Substitutions in a minibinder against a Maribacter STAS/SEC14 domain protein

Target, the STAS/SEC14 domain-containing protein: MGWKSEYNNVENIMELTLEGVMDFKTLTEAIFIIVESAKNHNTVKYLADCRLVMTEFGRGQIFELINRFFPEWDIPIGSIVSIIEPKDIDAKTKAEFYVYAVKKLGWDADIFPNRKRALEWLNKH

Starting binder, 67 residues: PDFRALVRALIELFRERFRAIRASDLDPEEKAYQAERAFRRLLRMARFKGPDAAEEFEREYRRLIRQ

Modelled complex:
Amino acid sequence: MGWKSEYNNVENIMELTLEGVMDFKTLTEAIFIIVESAKNHNTVKYLADCRLVMTEFGRGQIFELINRFFPEWDIPIGSIVSIIEPKDIDAKTKAEFYVYAVKKLGWDADIFPNRKRALEWLNKH
Amino acid sequence: PDFRALVRALIELFRERFRAIRASDLDPEEKAYQAERAFRRLLRMARFKGPDAAEEFEREYRRLIRQ
């Protein structure tokens, strides 16, 4: 259970891997770290590998993350997020809600069945 | 709850940022300002994790800036 972040210097993207049972506090911490790392590497492109994650948070907490925490973190306008969908159905539904919610705020985000498609989409931007 | 993993991540973030600030063309006063600003942002996340994380992160920051 946990998260890992890496900078992919070939693609110039930040990669976040989530796996195991993820609660809201840990998700919040992971996203803060990857956002700050993206700033250090001068990239606005993120790939989130969510294939092995299970979630212990709800849509209300996703809404709180996006509307209360993200504004405080000075996330660059034009940030682009590509998600590799979770295998767990509940987690996939929550990832789809996340994509819907950030798109309502004007962010560029989408979710894909595998890494190849997720990267192809991310690289066209 | 493994606050040490988060603190290590915050320390590495600060080290990378601090190295970039030191290598920049900014004057010394602006470098100090940018380093302190970076610290305060990361400290806020350490405090979100808890007081032990904040204390450890602040201790490491003090060691790094004393060079």
């Amino acid at each position: 259970m946990g998260w890992k972040s890496e900078y992919n210097n070939v693609e110039n993207i930040m990669e976040l891997t989530l796996e195991g049972v993820m609660d809201f506090k840990t998700l919040t911490e992971a996203i803060f770290i990857i956002v700050e790392s993206a700033k250090n590497h001068n990239t606005v492109k993120y790939l989130a590998d969510c294939r092995l994650v299970m979630t212990e948070f709800g849509r209300g907490q996703i809404f709180e993350l996006i509307n209360r925490f993200f504004p405080e973190w000075d996330i660059p306008i034009g940030s682009i997020v590509s998600i590799i969908e979770p295998k767990d159905i509940d987690a996939k539904t929550k990832a789809e809600f996340y994509v819907y919610a950030v798109k309502k705020l004007g962010w560029d985000a989408d979710i894909f069945p595998n890494r190849k498609r997720a990267l192809e989409w991310l690289n066209k931007h | 709850p493994d606050f040490r993993a988060l603190v290590r991540a915050l320390i590495e973030l600060f080290r990378e940022r601090f190295r970039a600030i030191r290598a920049s063309d900014l004057d010394p006063e602006e470098k100090a300002y940018q380093a302190e600003r970076a610290f305060r942002r990361l400290l806020r996340m350490a405090r979100f994790k808890g007081p032990d994380a904040a204390e450890e992160f602040e201790r490491e920051y003090r060691r790094l800036i004393r060079q």

The target site is mostly helical. It offers nonpolar F32, I33, F69 and W73 among polar and charged residues, including K25, E29, E36 and N40, with W3 on a strand and D74 in a loop. The binder meets it with L6, A9, L10, L13 and E16 from helix 1, and R41, L42, M45, F48 and K49 from helix 2.

Nothing here is measured: all structures and binding effects are model predictions. Each mutant is made from, and compared with, the reference, meaning the best design so far. Substitutions are always in the binder.

1. If we introduce L6K, the prediction is much looser binding. L6 in helix 1 packs against target E29 and I33, whereas the lysine mutant cannot be placed on the target with any confidence. A charged side chain probably suits the I33 surface poorly, even with an acid nearby. The starting design remains the reference.

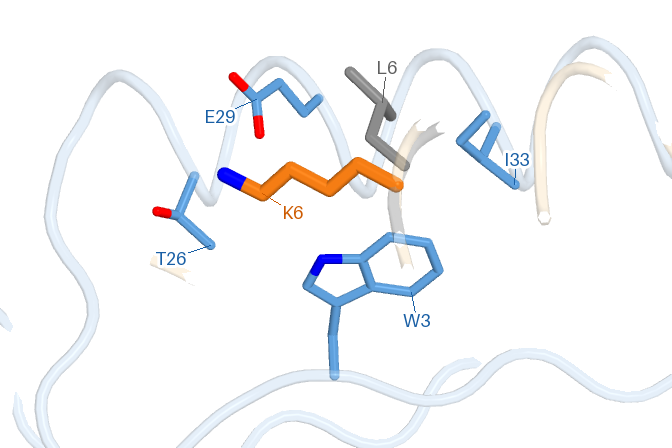
L6K overlaid on the earlier design's pose near target W3, T26, E29 and I33, with the old side chain gray, the new one orange and target residues blue. Here and below, any dashes link polar atoms that lie close in one sampled model; the text counts only contacts that most of the models share.

2. If the binder undergoes E16Q, its complex is predicted to form about as readily. Glutamate and glutamine at this helix 1 position both hydrogen-bond to target N40, so the charge seems dispensable. Binder A9 loses contact with target I33 at no evident cost. The reference is unchanged.

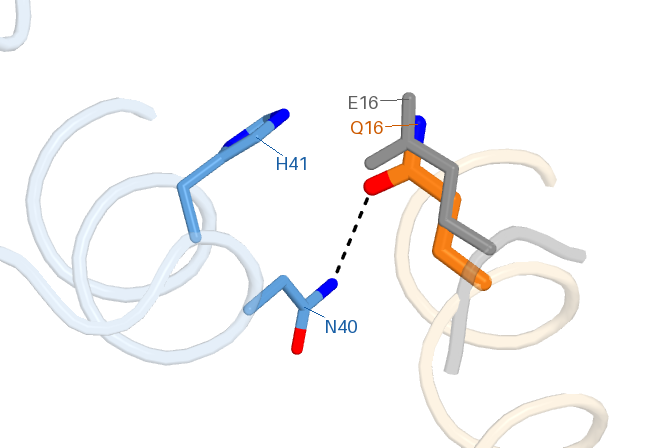
E16Q beside target N40 and H41.

3. Effect on affinity, K49T: essentially none expected. K49 in helix 2 packs on target E29 and forms a salt bridge with it; threonine offers a hydrogen bond instead. The backbone hydrogen bond from position 49 to target K25 survives, although the one from binder F48 does not. The salt bridge appears replaceable, but we keep lysine for now.

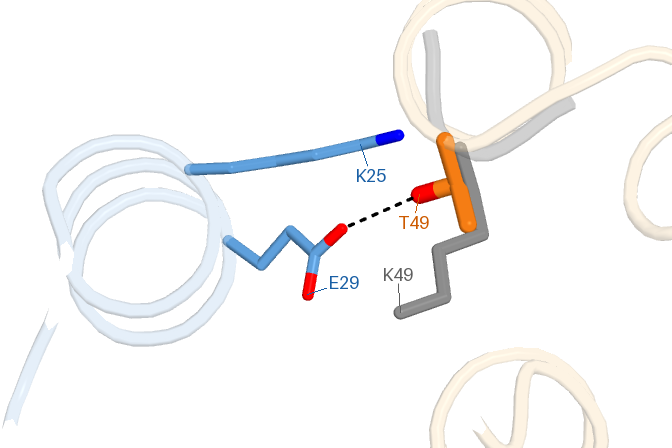
K49T beside target K25 and E29.

4. With A9L, the binder is predicted to bind the target more readily. Alanine in helix 1 touches target I33, while the longer leucine reaches target W3. Covering part of that large aromatic ring with a nonpolar side chain plausibly explains the gain. This mutant becomes the reference.

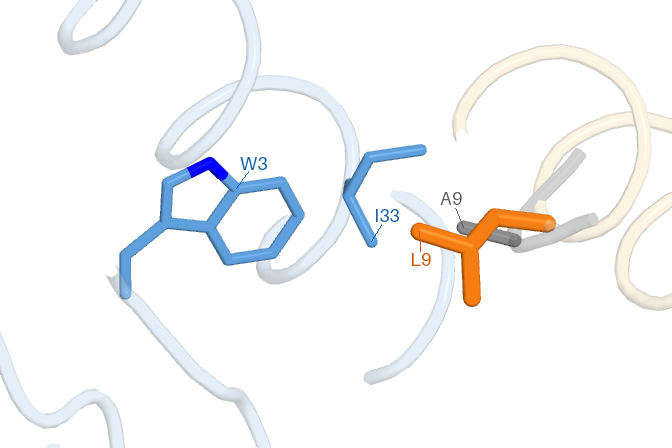
A9L with target W3 and I33.

5. If we introduce L10I, we expect much looser binding. L10 in helix 1 rests on target F32 and I33, but isoleucine only grazes I33. Binder R41 also loses its salt bridge to target E36, and a few new contacts elsewhere do not compensate. The two side chains are isomers, so shape is the likely issue: isoleucine branches next to the backbone and fills a different space. L10 stays.

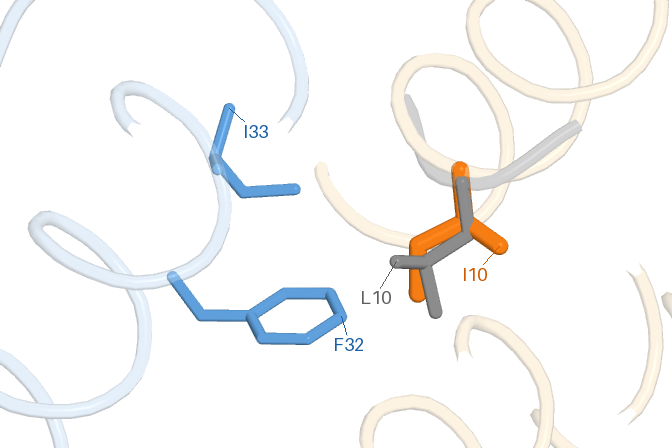
L10I against target F32 and I33.

6. If the binder undergoes L6H, the modelled complex forms far less readily. Histidine keeps leucine's contact with target E29 but loses I33, even as binder R41 and M45 gain packing on target W73. Together with L6K, this suggests that position 6 needs a nonpolar side chain to cover I33. We retain leucine.

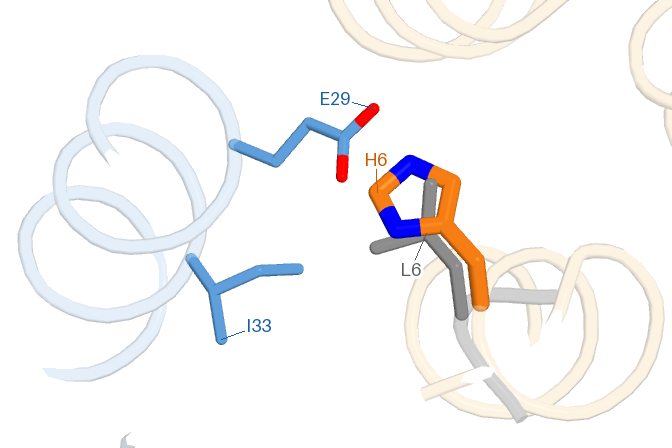
L6H near target E29 and I33.

7. Predicted effect on affinity, M45L: strongly detrimental. M45 in helix 2 packs on target E29 and F32, and leucine adds I33 and W73 to these. However, binder L6 leaves target E29, L10 leaves target F32, and R37 loses a salt bridge to target D74, although binder R44 gains one there. The branched leucine may displace its neighbours where flexible methionine fits among them. M45 stays.

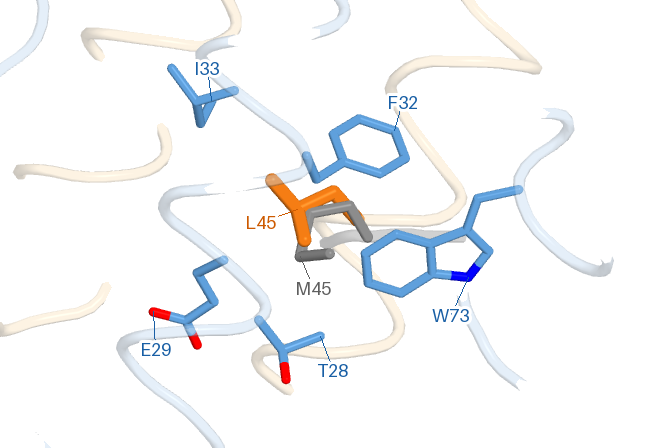
M45L among target T28, E29, F32, I33 and W73.

8. With F48K, the binder is expected to bind the target far less readily. The helix 2 phenylalanine lies across target K25, T28, E29 and F69. Lysine keeps only F69 and gains a salt bridge to target E72, while approaching the like charge of target R68. Both binder backbone hydrogen bonds to K25 disappear. One ion pair seems a poor exchange for broad ring packing, and the reference stands.

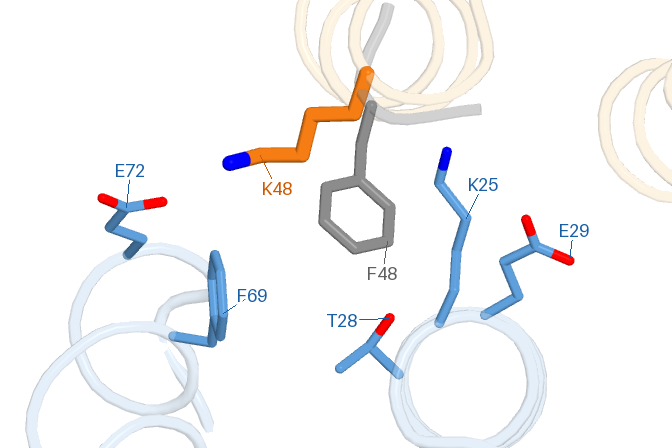
F48K with target K25, T28, E29, F69 and E72.

9. If we introduce F48N, much looser binding is predicted. Asparagine preserves its own backbone hydrogen bond to target K25 but none of the ring's packing, and binder K49 loses its bond to K25. Since asparagine is uncharged, the cost shared with F48K probably comes from removing the ring. We keep F48.

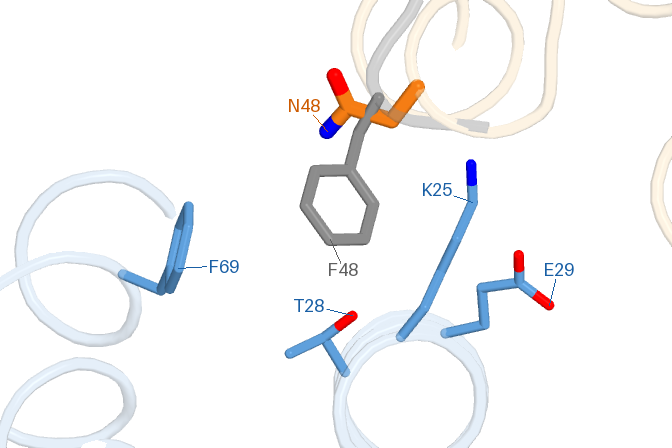
F48N with target K25, T28, E29 and F69.

10. If the binder undergoes P1M and L42F together, its complex is predicted to form more readily. The N-terminal proline has no stable target contact, while methionine settles on target W3, which binder L9 now leaves. In helix 2, L42 touches target F32, and the larger phenylalanine spans both F32 and E36. Binder R41 and M45 also gain packing on target W73. This mutant alone cannot divide the credit, and both substitutions enter the reference.

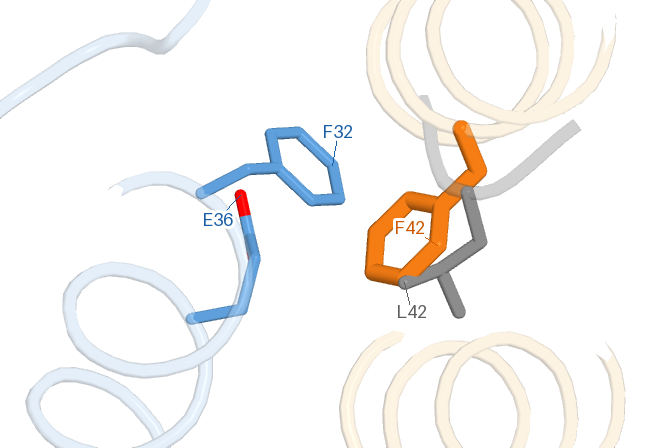
L42F, one of the two substitutions, against target F32 and E36.

11. Predicted effect on affinity, K49I: beneficial. In the present reference, lysine forms a salt bridge with target E29 but no longer packs on it. Isoleucine gives up the charge, restores the packing and keeps the backbone bond to target K25; binder L6 also reaches target W3. Nonpolar contact with the carbon atoms of E29 may be worth more than an ion pair competing with water. I49 is carried forward.

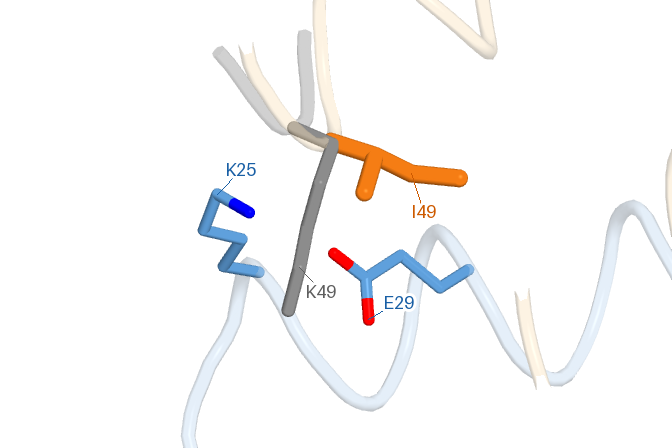
K49I beside target K25 and E29.

12. With F48Y, the binder is expected to bind the target much as before. Tyrosine reproduces the packing on target K25, T28, E29 and F69, along with the backbone bond to K25. The ring appears to do the work, and the hydroxyl finds no evident partner. The reference keeps phenylalanine.

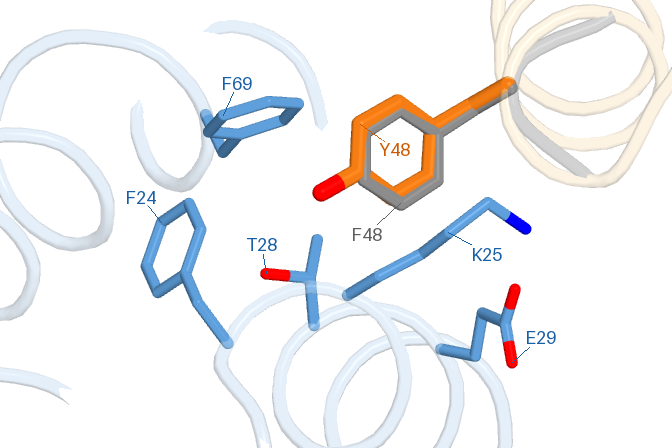
F48Y among target F24, K25, T28, E29 and F69.

13. If we introduce F42L, the model gives looser binding. Leucine holds target F32 but not E36, which binder R41 now packs against. Binder L6 loses target I33, and M45 loses target W73. Because this reverses only one substitution from mutant 10, it shows that F42 contributes to the predicted gain, perhaps partly by seating its neighbours. F42 stays.

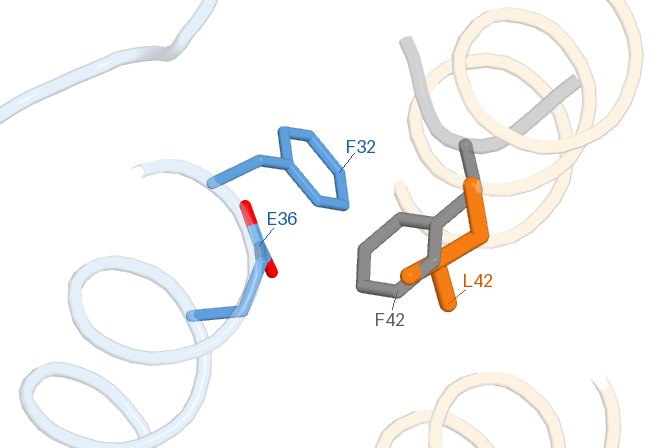
F42L against target F32 and E36.

14. If the binder undergoes I49T, its complex is expected to form less readily. Threonine keeps the backbone bond to target K25 but loses the packing on E29. Binder L6 leaves target W3, and F48 loses its bond to K25. Threonine and lysine were about level earlier and both trail isoleucine, consistent with a preference for nonpolar bulk here. We retain I49.

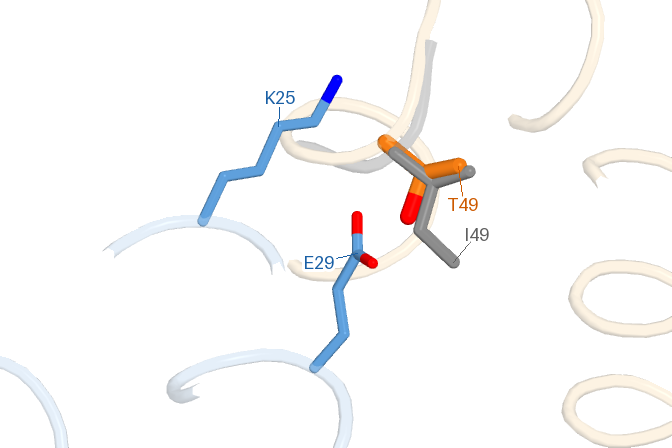
I49T beside target K25 and E29.

15. Effect on affinity, E16Q in the current reference: again, essentially none expected. The hydrogen bond to target N40 persists and no other contact changes. Either an acid or an amide seems able to partner N40, and E16 remains.

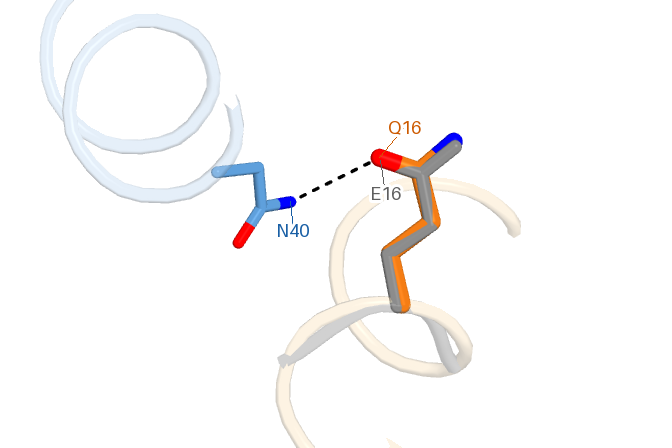
E16Q beside target N40.

16. With M1I and F42L, the binder is predicted to bind the target far less readily. Isoleucine still touches target W3, as methionine does, while leucine again keeps target F32 and loses E36. Binder L6 now comes away from both target E29 and I33. The drop exceeds that of F42L alone, suggesting that M1I adds a cost in this background, though its own contact does not explain why. Neither is kept.

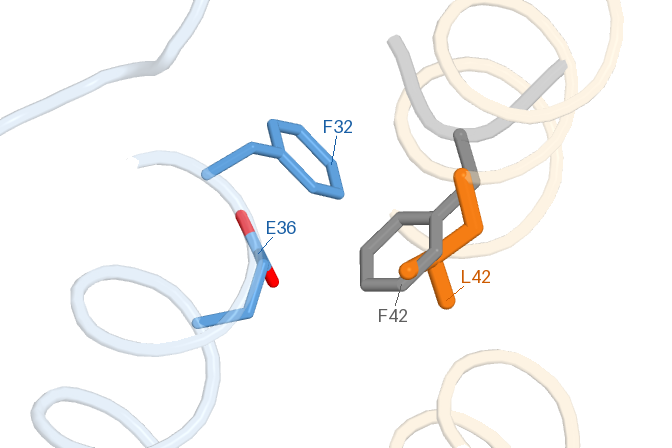
F42L, one of the two substitutions, with target F32 and E36.

17. If we introduce M1F and F48T, we expect looser binding. The N-terminal phenylalanine keeps target W3 and also reaches the target's own M1. Threonine at 48 merely brushes target K25 and E29, replacing the ring's broad packing. Binder L10 loses target I33, M45 trades target W73 for T28, and I49 loses its bond to K25. Earlier mutants point to the missing ring as the likely cause, but neither substitution is tested alone. The reference stands.

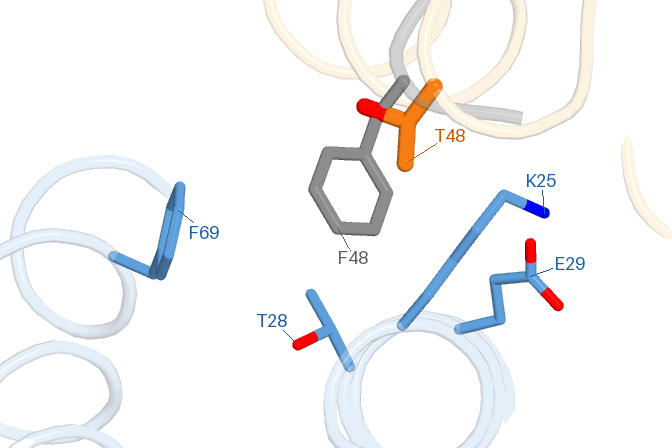
F48T, one of the two substitutions, with target K25, T28, E29 and F69.

18. If the binder undergoes R17Q, the modelled complex forms about as readily. R17 in helix 1 hydrogen-bonds to target N40 and to the backbone of target K39. Glutamine bonds to target E36 and N40 and packs on N40. One set of polar contacts apparently substitutes for the other, and R17 stays.

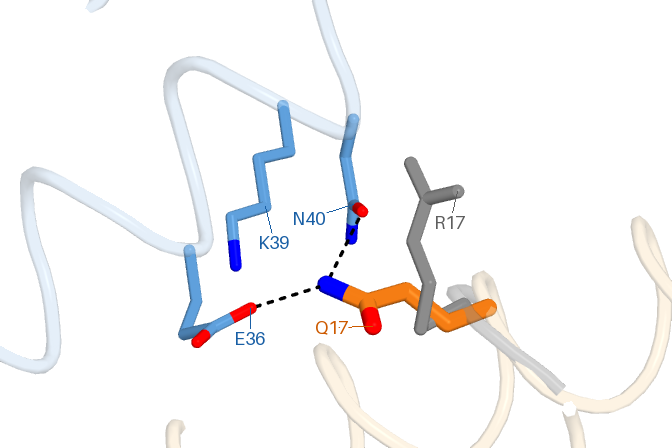
R17Q with target E36, K39 and N40.

The best design is mutant 11, carrying P1M, A9L, L42F and K49I: MDFRALVRLLIELFRERFRAIRASDLDPEEKAYQAERAFRRFLRMARFIGPDAAEEFEREYRRLIRQ

It is predicted to bind far better than the starting design, and its interface is modelled with confidence.

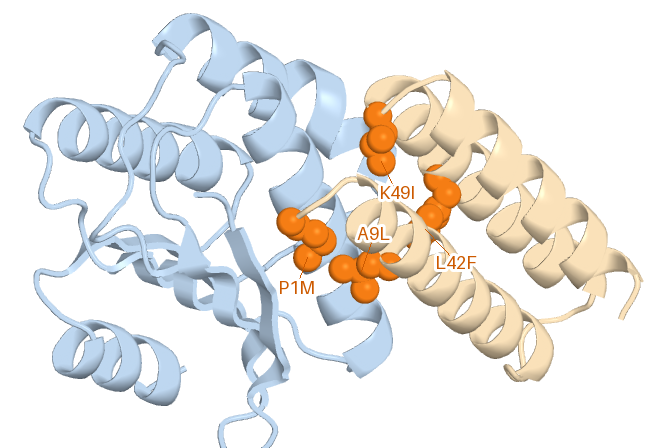
The final complex, with the target pale blue, the binder pale orange and side chains that differ from the start as orange spheres.

For this target, the predictions favor a closely fitted nonpolar core around its F32 and I33. On binder helix 1, that means leucines at 6 and 10, alongside L13 and a leucine at 9, which ends up on I33. Helix 2 does best with phenylalanine at 42, methionine at 45, phenylalanine or tyrosine at 48 across target K25, T28, E29 and F69, and isoleucine at 49 against E29. Target W3 is covered by binder M1 and L6, although the benefit of M1 is never isolated.

The polar edge near target N40 looks more tolerant, accepting glutamine at binder 16 or 17. Binder R37, R41 and R44 form salt bridges with the target's acidic E36, E72 and D74, but their importance is untested. The predictions argue against lysine or histidine at 6, losing the ring at 42 or 48, and threonine in place of I49. They also warn against seemingly conservative swaps in the core, since L10I and M45L both carry large computed costs.